# Editing an antibody Fv against HxsD

The target is the His-Xaa-Ser system protein HxsD from Chryseobacterium.

Target sequence, possibly a single domain: MREIKFIDTTLAFSLDKSLYNESVIYKCFYWYLGDYSFDLLDNVNHFRITLKSKAARPFDEEELIFRIKNDLADYKLRAIINHETQNIRELIIAKALSNYEEETIMSSIVSDPVGFDPNAIH

Starting Fv, numbered sequentially along each chain: VH: EVKLVESGGGLVQPGGSRKLSCAASGFTFSDYNMAWVRQAPGKGPEWVAFIFEGSNMAYYADTVTGRFTISRENAKNTLYLEMSSLRSEDTAMYYCARTYHGSRGGAKTDYWGQGTSVTVSS VL: DVVMTQTPLSLPVSLGDQASISCRSSQSVLNYFGNNLLHWYLQKPGQSPKLLIYKASDRASGVPDRFSGSGSGTDFTLKISRVEAEDLGVYFCSQHLYIEQTFGGGTKLEIK

A model of the two together, with the target as the first chain:
């Protein structure tokens, strides 16, 4: 997180596009929508994120930044793990529900993978 | 009373296009995230697309990515779904849906429109 | 994607009977704050789905107390203590732990 600014009820900061993609950002901040209005500006080299508080609740800037850093790391890890384990999860479900039919499972897994590029998270 | 009224469905040929509209009333439309959910005959509902309240940021199911576009006009209290390259498997009732986000409670789809039918047939 | 599996597919009942519907998710739907993001919907014939139960056990506004939800993690149950004619239709469970909301295939509650 770079260029962190607090103005009134609004937190703004930048994320490097080489480290984060829109999918990770949307999944992370989906959980903030109860308390914040979320906005994302797609610039050439970075994303600009804005969170505006919806309520007149206490606003602890240091705690919010700490939460965001941890949640961004967590959702980036989930994206990596989910991509790498999707085929395994589908095989485990098939084993639990029926006789093993590898052809059907493999067709389903191959036809719908969420792509993961270790150099770009989309 | 929360009301969501879909329109724009009908019969369309494979490869065709269609634009659905949803008129919202009974709540402050610009304060809510919105979704499209579809239901094929005899099947469970399937989430299609999600749009954030304060932006044109959108997220799509893998089955429609690149073919469907969700959008909104907050000044008109209207949600849209533009569908292109339609396939027979897109045949369904299409529902406009409101998503509520609670602090720590997560998300729920709390109100659905009556739906508009899209039939993709030769 | 989180796969939601409902049983039974069809549940014939007599009016006044108790009904029980099962929902299983392919992974836990428990969020960081300890809430099970498992919701139940009722779709009456010719109507759209309506929210019945949210967070596994909380009744939506206007839902009678004869409806109750229970369960945690991956296994959930909807119970109707005394079935009335207005309760007939198709029940869907759904997870909303992720932006990619998913639904079960449905359970049709119908008269014997």
């Amino acid at each position: 997180m770079r260029e962190i600014k607090f103005i009134d009820t609004t937190l703004a900061f930048s994320l490097d596009k080489s480290l984060y993609n829109e999918s990770v950002i949307y999944k992370c901040f989906y959980w903030y929508l109860g308390d914040y209005s979320f906005d994302l500006l797609d610039n050439v080299n970075h994303f600009r994120i804005t969170l505006k508080s919806k309520a007149a609740r206490p606003f602890d800037e240091e705690e919010l930044i700490f939460r965001i850093k941890n949640d961004l790391a967590d959702y980036k890890l989930r994206a990596i793990i989910n991509h790498e384990t999707q085929n395994i999860r589908e095989l485990i479900i098939a084993k639990a529900l029926s006789n093993y039919e590898e052809e059907t499972i493999m067709s389903s897994i191959v036809s719908d993978p969420v792509g993961f590029d270790p150099n770009a998270i989309h | 009373e929360v009301k969501l009224v879909e329109s724009g469905g009908g019969l369309v040929q494979p490869g065709g296009s269609r634009k659905l509209s949803c008129a919202a009333s009974g709540f402050t439309f610009s304060d809510y995230n919105m979704a499209w959910v579809r239901q094929a005959p005899g099947k469970g509902p399937e989430w299609v697309a999600f749009i954030f309240e304060g932006s044109n940021m959108a997220y799509y199911a893998d089955t429609v990515t690149g073919r469907f576009t969700i959008s909104r006009e907050n000044a008109k209290n209207t949600l849209y779904l533009e569908m292109s390259s339609l396939r027979s498997e897109d045949t369904a009732m299409y529902y406009c849906a409101r998503t509520y986000h609670g602090s720590r409670g997560g998300a729920k789809t709390d109100y659905w429109g009556q739906g508009t039918s899209v039939t993709v047939s030769s | 994607d989180v796969v939601m599996t409902q049983t039974p597919l069809s549940l014939p009942v007599s009016l006044g009977d108790q009904a029980s519907i099962s929902c299983r998710s392919s992974q836990s739907v428990l969020n960081y704050f300890g809430n099970n993001l498992l919701h139940w919907y009722l779709q009456k014939p010719g109507q759209s789905p309506k929210l019945l139960i949210y967070k596994a056990s909380d009744r939506a506004s206007g839902v009678p107390d004869r409806f109750s939800g229970s369960g945690s993690g991956t296994d959930f149950t909807l119970k109707i203590s005394r079935v009335e004619a207005e309760d007939l239709g198709v029940y869907f469970c759904s997870q909303h732990l992720y932006i990619e909301q998913t639904f079960g295939g449905g359970t049709k509650l119908e008269i014997k």

All structures and changes in binding described here are predicted, not measured.

## Round 1: heavy Asn33Ser/Phe52Ile, light Phe33Asp

Heavy Phe52 rests against target Tyr26, Leu33 and Phe38. Heavy Asn33 only grazes target Leu33, as light Phe33 does target Arg67.

Predicted binding is essentially unchanged, so the starting Fv remains the working design. Heavy Ile52 makes only faint contact, light Asp33 has no steady partner, and hydrogen bonds to target Ser37 and Tyr30 disappear. The contacts do not explain why this costs so little.

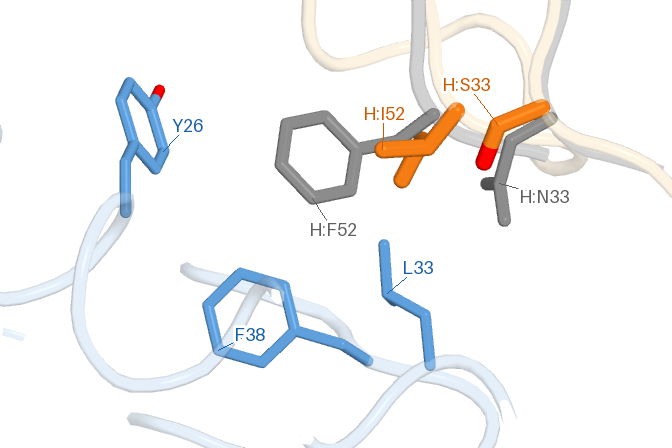
Heavy Phe52Ile/Asn33Ser near target Tyr26, Leu33 and Phe38, with old side chains gray, new ones orange and target residues blue. Here and below, any dashes link polar atoms that lie close in one sampled model; only those that persist from model to model count as bonds in the text.

## Round 2: light Leu97Ile/Tyr98Lys

In CDR-L3, Leu97 lies against target Trp31, while Tyr98 brushes target Tyr30 and Arg78.

The pair gives a predicted gain and is kept. Both new residues only skim target Trp31, but the pose shifts: heavy Tyr59 settles against target Lys27, and heavy His101 loses its hydrogen bond to target Tyr30. The benefit may come from this repositioning, and neither edit can be credited alone.

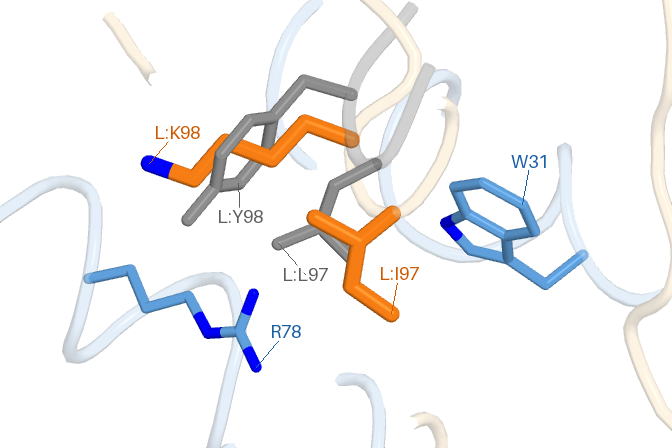
Light Leu97Ile/Tyr98Lys with target Trp31 and Arg78.

## Round 3: heavy Asn33Ala/Tyr59Lys/Ser103Met

Heavy Tyr59 lies along target Lys27 and hydrogen-bonds to it, heavy Ser103 hydrogen-bonds to target Asp35, and heavy Asn33 grazes target Leu33.

Predicted binding is sharply reduced, and the edits are dropped. The Fv cannot be placed reliably. Lost hydrogen bonds and a positive charge beside target Lys27 are plausible causes that this round cannot separate.

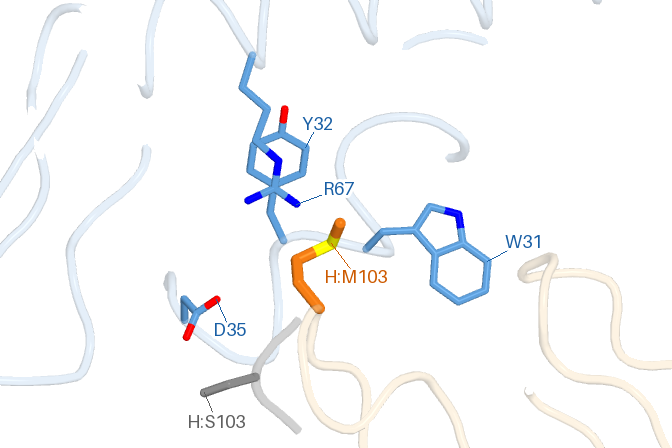
Heavy Ser103Met laid onto the earlier pose, near target Trp31, Tyr32, Asp35 and Arg67.

## Round 4: heavy Ala107Tyr

The methyl group of this CDR-H3 alanine sits against target Tyr30.

The calculation strongly disfavors tyrosine, so alanine stays. No trustworthy pose emerges, but a large ring probably cannot fit so close to the target helix.

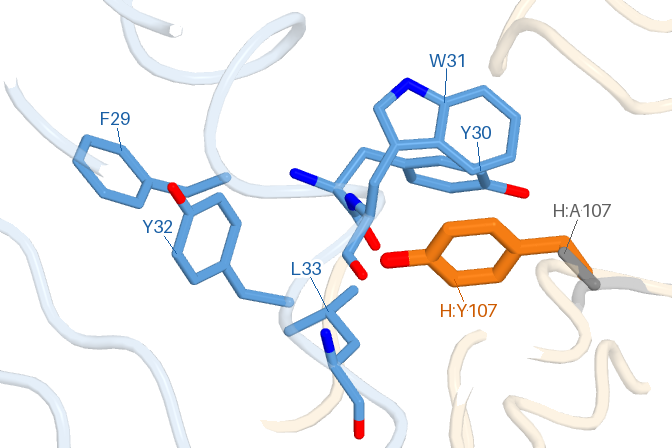
Heavy Ala107Tyr laid onto the earlier pose, beside target Tyr30, Trp31 and their neighbors.

## Round 5: heavy Gly105Met

Gly105, also in CDR-H3, makes only glancing contact with target Trp31.

The edit brings a large predicted loss and is discarded. The binding geometry becomes uncertain. Glycine needs little room and allows backbone angles that other residues resist, and either property could matter here.

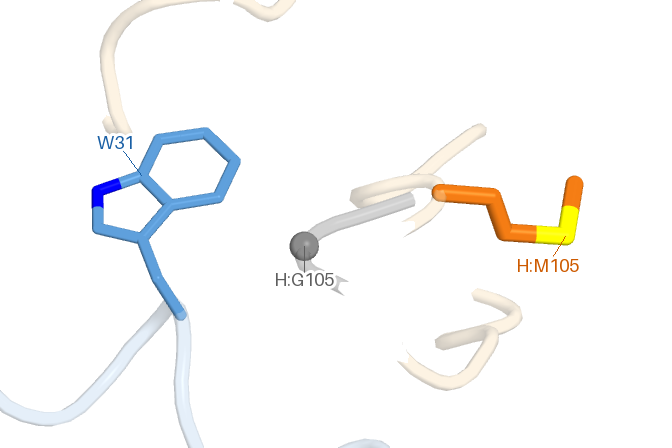
Heavy Gly105Met laid onto the earlier pose, next to target Trp31.

## Round 6: heavy His101Tyr

This CDR-H3 histidine nestles against target Tyr30 and Leu33.

The variant badly underperforms in silico and is set aside. It yields no dependable pose. Tyrosine is also aromatic, but it may be too long for the site or unable to reproduce histidine's hydrogen-bonding geometry.

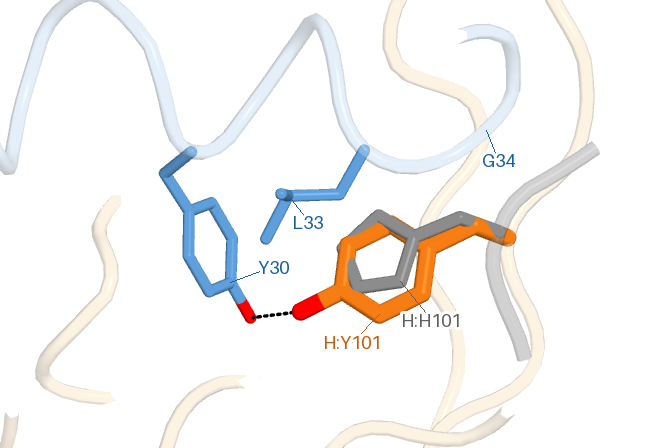
Heavy His101Tyr with target Tyr30, Leu33 and Gly34.

## Round 7: heavy Gly105Gln

A polar amide replaces the glycine that skims target Trp31.

Glutamine is predicted to weaken binding greatly, and glycine stays. Again the complex is not modelled with confidence. Methionine's hydrophobicity therefore seems an unlikely explanation for round 5.

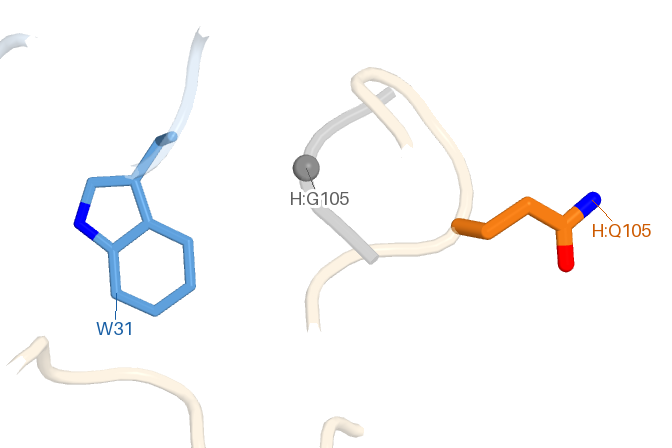
Heavy Gly105Gln laid onto the earlier pose, next to target Trp31.

## Round 8: heavy Gly105Ile

The same glycine beside target Trp31 becomes isoleucine, which is hydrophobic and shorter than methionine.

Predicted binding falls steeply, and the edit is rejected. There is no reliable pose to inspect, though branching next to the backbone would plausibly strain a tight loop.

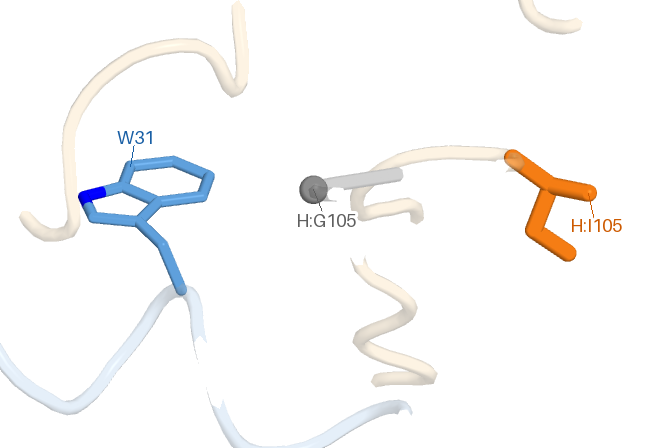
Heavy Gly105Ile laid onto the earlier pose, next to target Trp31.

## Round 9: heavy Tyr59Leu

In CDR-H2, Tyr59 both leans on target Lys27 and hydrogen-bonds to it.

Leucine outperforms tyrosine in silico and joins the working design. It cannot make that hydrogen bond and only brushes the lysine. A smaller side chain may let the Fv settle better, since the pose shifts, but the contacts alone do not account for the gain.

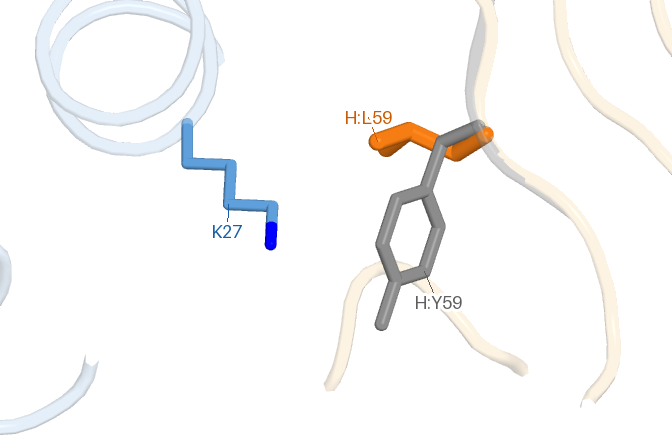
Heavy Tyr59Leu beside target Lys27, with the old binder laid onto the new pose.

## Round 10: light Tyr32Trp

Tyr32 in CDR-L1 just reaches target Arg67.

Predicted binding is about the same, so tyrosine stays. In a shifted pose, tryptophan lies more fully against the arginine. Aromatic rings often pair well with arginine, yet the added contact brings no evident benefit.

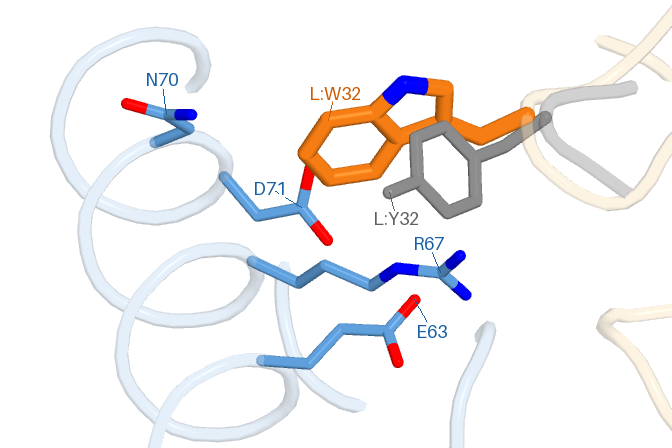
Light Tyr32Trp with target Glu63, Arg67, Asn70 and Asp71.

## Round 11: heavy Leu59Gln/Ala107Leu

Heavy Leu59 lightly touches target Lys27, and heavy Ala107 now only grazes target Tyr30 and Trp31.

The result is a large predicted loss, and neither edit is kept. No convincing pose is found. Crowding at heavy position 107 would agree with round 4, although the glutamine may also contribute.

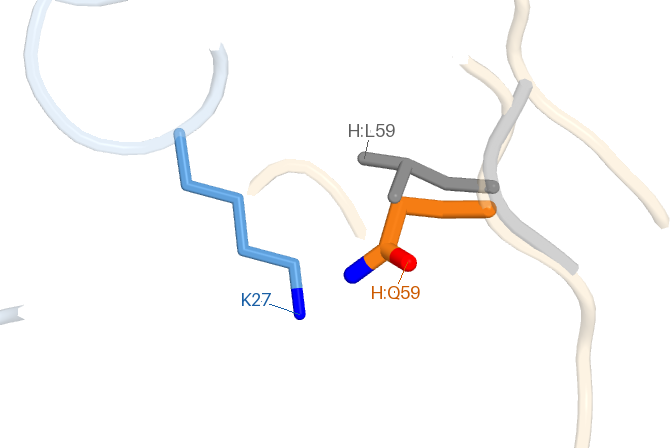
Heavy Leu59Gln laid onto the earlier pose, beside target Lys27.

## Round 12: heavy His101Thr, light His96Tyr

Both histidines hydrogen-bond to target Tyr30. Heavy His101 bonds to its backbone and also rests against it and target Leu33.

The pair is disfavored by the calculation and dropped. Heavy Thr101 retains only target Leu33, while light Tyr96 keeps the hydrogen bond and presses on target Tyr30 and Trp31. The shifted pose adds contacts with target Trp31, Glu63 and Arg78 elsewhere. Losing heavy His101's hold on Tyr30 may outweigh these, but the edits are not separated.

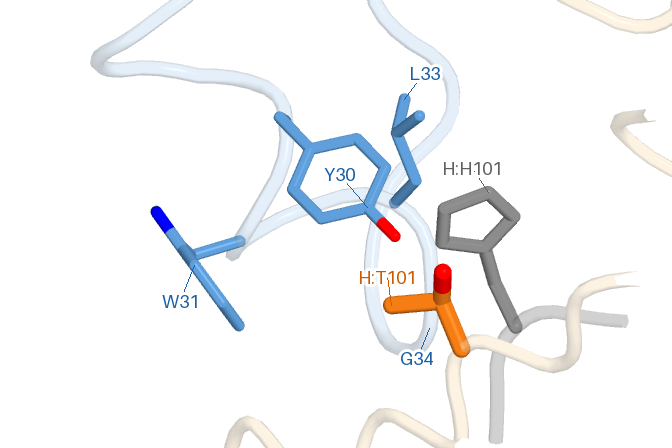
Heavy His101Thr with target Tyr30, Trp31, Leu33 and Gly34.

## Round 13: heavy Gly105Arg

In the working design, this glycine brushes target Trp31 and Asp35.

Predicted binding is reduced, so glycine is retained. The pose moves, and arginine lies against target Trp31 and forms a salt bridge with target Asp71, close to the like charge of target Arg67. Repulsion may contribute, but a need for glycine's size or flexibility better fits all the replacements tried.

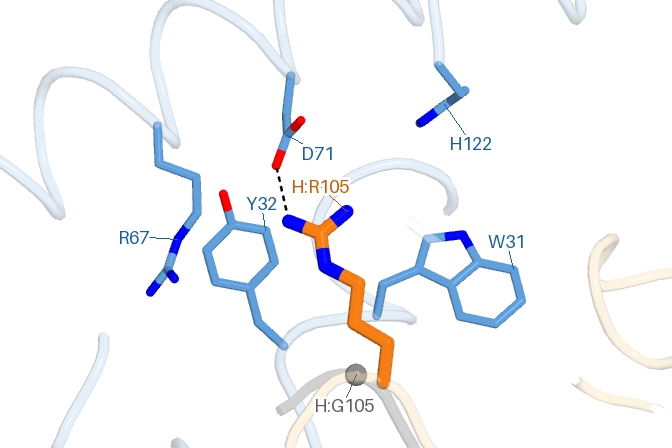
Heavy Gly105Arg with target Trp31, Tyr32, Arg67, Asp71 and His122.

## Round 14: heavy Ser55Asp

Ser55 in CDR-H2 sits against target Tyr26.

Aspartate underperforms in silico and is not kept. It finds no steady partner, the pose shifts, and heavy Met57 loses contact with target Ser23. A carboxylate is costly to strip of water, and an aromatic face probably offers little in return.

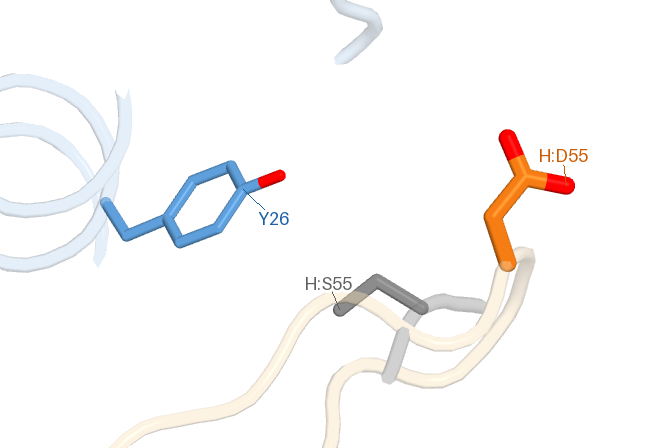
Heavy Ser55Asp beside target Tyr26.

## Round 15: heavy Glu53Met

This CDR-H2 glutamate starts out paired with target Ser37 and Lys54, but has no lasting target contact in the working design.

Predicted binding is improved, and methionine is carried forward. In an adjusted pose it lightly touches target Leu33. Replacing an unpaired charge near a hydrophobic patch is a likely reason.

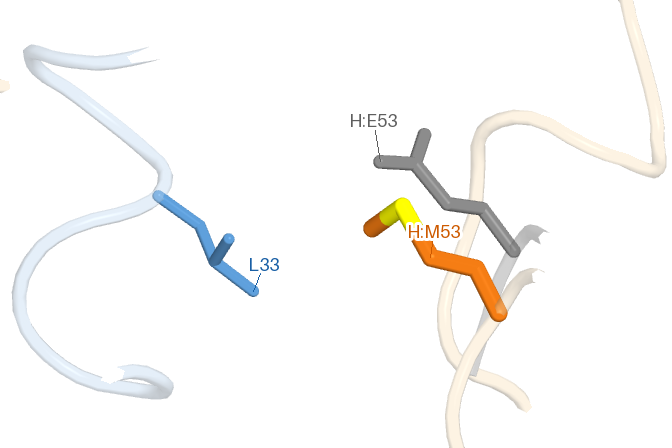
Heavy Glu53Met beside target Leu33.

## Round 16: heavy Met53Glu, light Lys98Tyr

Both edits restore starting residues. Heavy Met53 grazes target Leu33, and light Lys98 skims target Trp31 and Asp117.

The calculation strongly disfavors the pair, leaving the working design intact. Heavy Glu53 is again unpaired, while light Tyr98 meets target Arg78 and light Leu37 meets target Trp31. As the pose shifts, heavy Ser55 leaves target Tyr26, light Ile99 leaves target Trp31, and heavy His101 loses its bond to the target backbone. Round 15 implicates the glutamate, and the tyrosine may add to the loss.

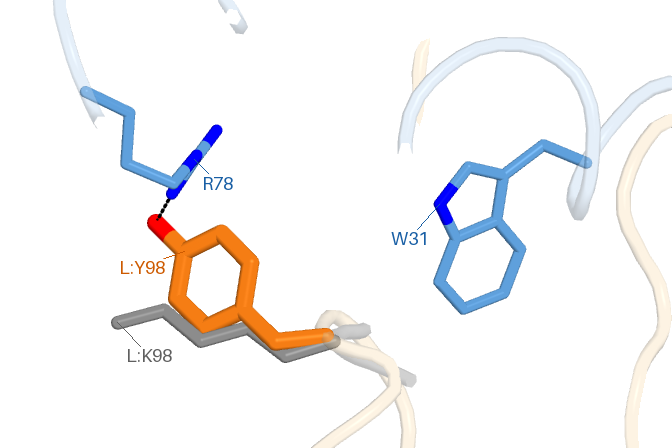
Light Lys98Tyr near target Trp31 and Arg78, with the old binder laid onto the new pose.

## Round 17: heavy Met57Val/Ala107Pro, light Tyr32Arg

Heavy Met57 covers target Glu22, Ser23 and Tyr26. Heavy Ala107 rests on target Tyr30, and light Tyr32 on target Arg67.

Together the edits are predicted to strengthen binding, and all are kept. Valine preserves methionine's contacts, and proline spans target Tyr30 and Trp31, perhaps stiffening the loop with little added bulk. Light Arg32 forms a salt bridge with target Asp71 while lying against the like-charged target Arg67, which light Phe33 now leaves.

Heavy Phe52 and Met53 also gain packing against target Lys27 and Leu33, respectively, and the heavy Gly54 backbone hydrogen-bonds to target Tyr26. No single edit can take the credit.

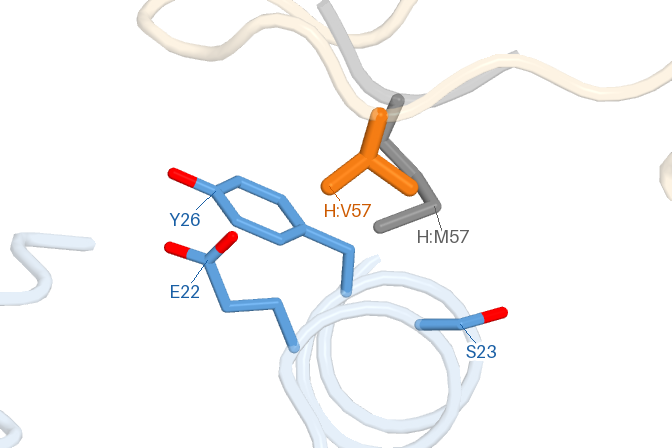
Heavy Met57Val with target Glu22, Ser23 and Tyr26.

## The resulting design

The best design carries heavy Glu53Met/Met57Val/Tyr59Leu/Ala107Pro and light Tyr32Arg/Leu97Ile/Tyr98Lys. It far outperforms the starting Fv in silico, with a confidently modelled interface.

Final sequence: VH: EVKLVESGGGLVQPGGSRKLSCAASGFTFSDYNMAWVRQAPGKGPEWVAFIFMGSNVALYADTVTGRFTISRENAKNTLYLEMSSLRSEDTAMYYCARTYHGSRGGPKTDYWGQGTSVTVSS VL: DVVMTQTPLSLPVSLGDQASISCRSSQSVLNRFGNNLLHWYLQKPGQSPKLLIYKASDRASGVPDRFSGSGSGTDFTLKISRVEAEDLGVYFCSQHIKIEQTFGGGTKLEIK

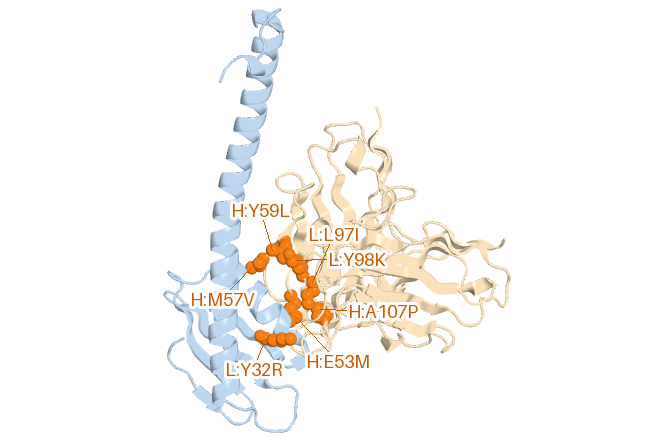
The final complex, with the target pale blue, the binder pale orange and side chains that differ from the start as orange spheres.

## What HxsD wants from a binder

The predictions favor a close, largely nonpolar fit around the target's helical Tyr26, Lys27, Tyr30, Trp31 and Leu33. Target Tyr30 is central: heavy Phe50, Phe52 and Pro107 and light Ile99 surround it, while heavy His101 and light His96 supply hydrogen bonds.

In CDR-H3, they favor histidine at 101, glycine at 105 and a compact residue at 107. In CDR-H2, they favor uncharged side chains: methionine at 53, serine at 55, a hydrophobic residue such as valine at 57, and leucine at 59. Light Arg32, which reaches target Asp71, and light Ile97 and Lys98 are supported only as parts of combined edits, as are heavy Val57 and Pro107.

The calculations argue against replacing heavy Gly105 or His101, adding bulk at heavy 107, or placing acidic residues at heavy 53 or 55. Extra contacts alone are a poor guide, since several variants gain them and still lose predicted binding.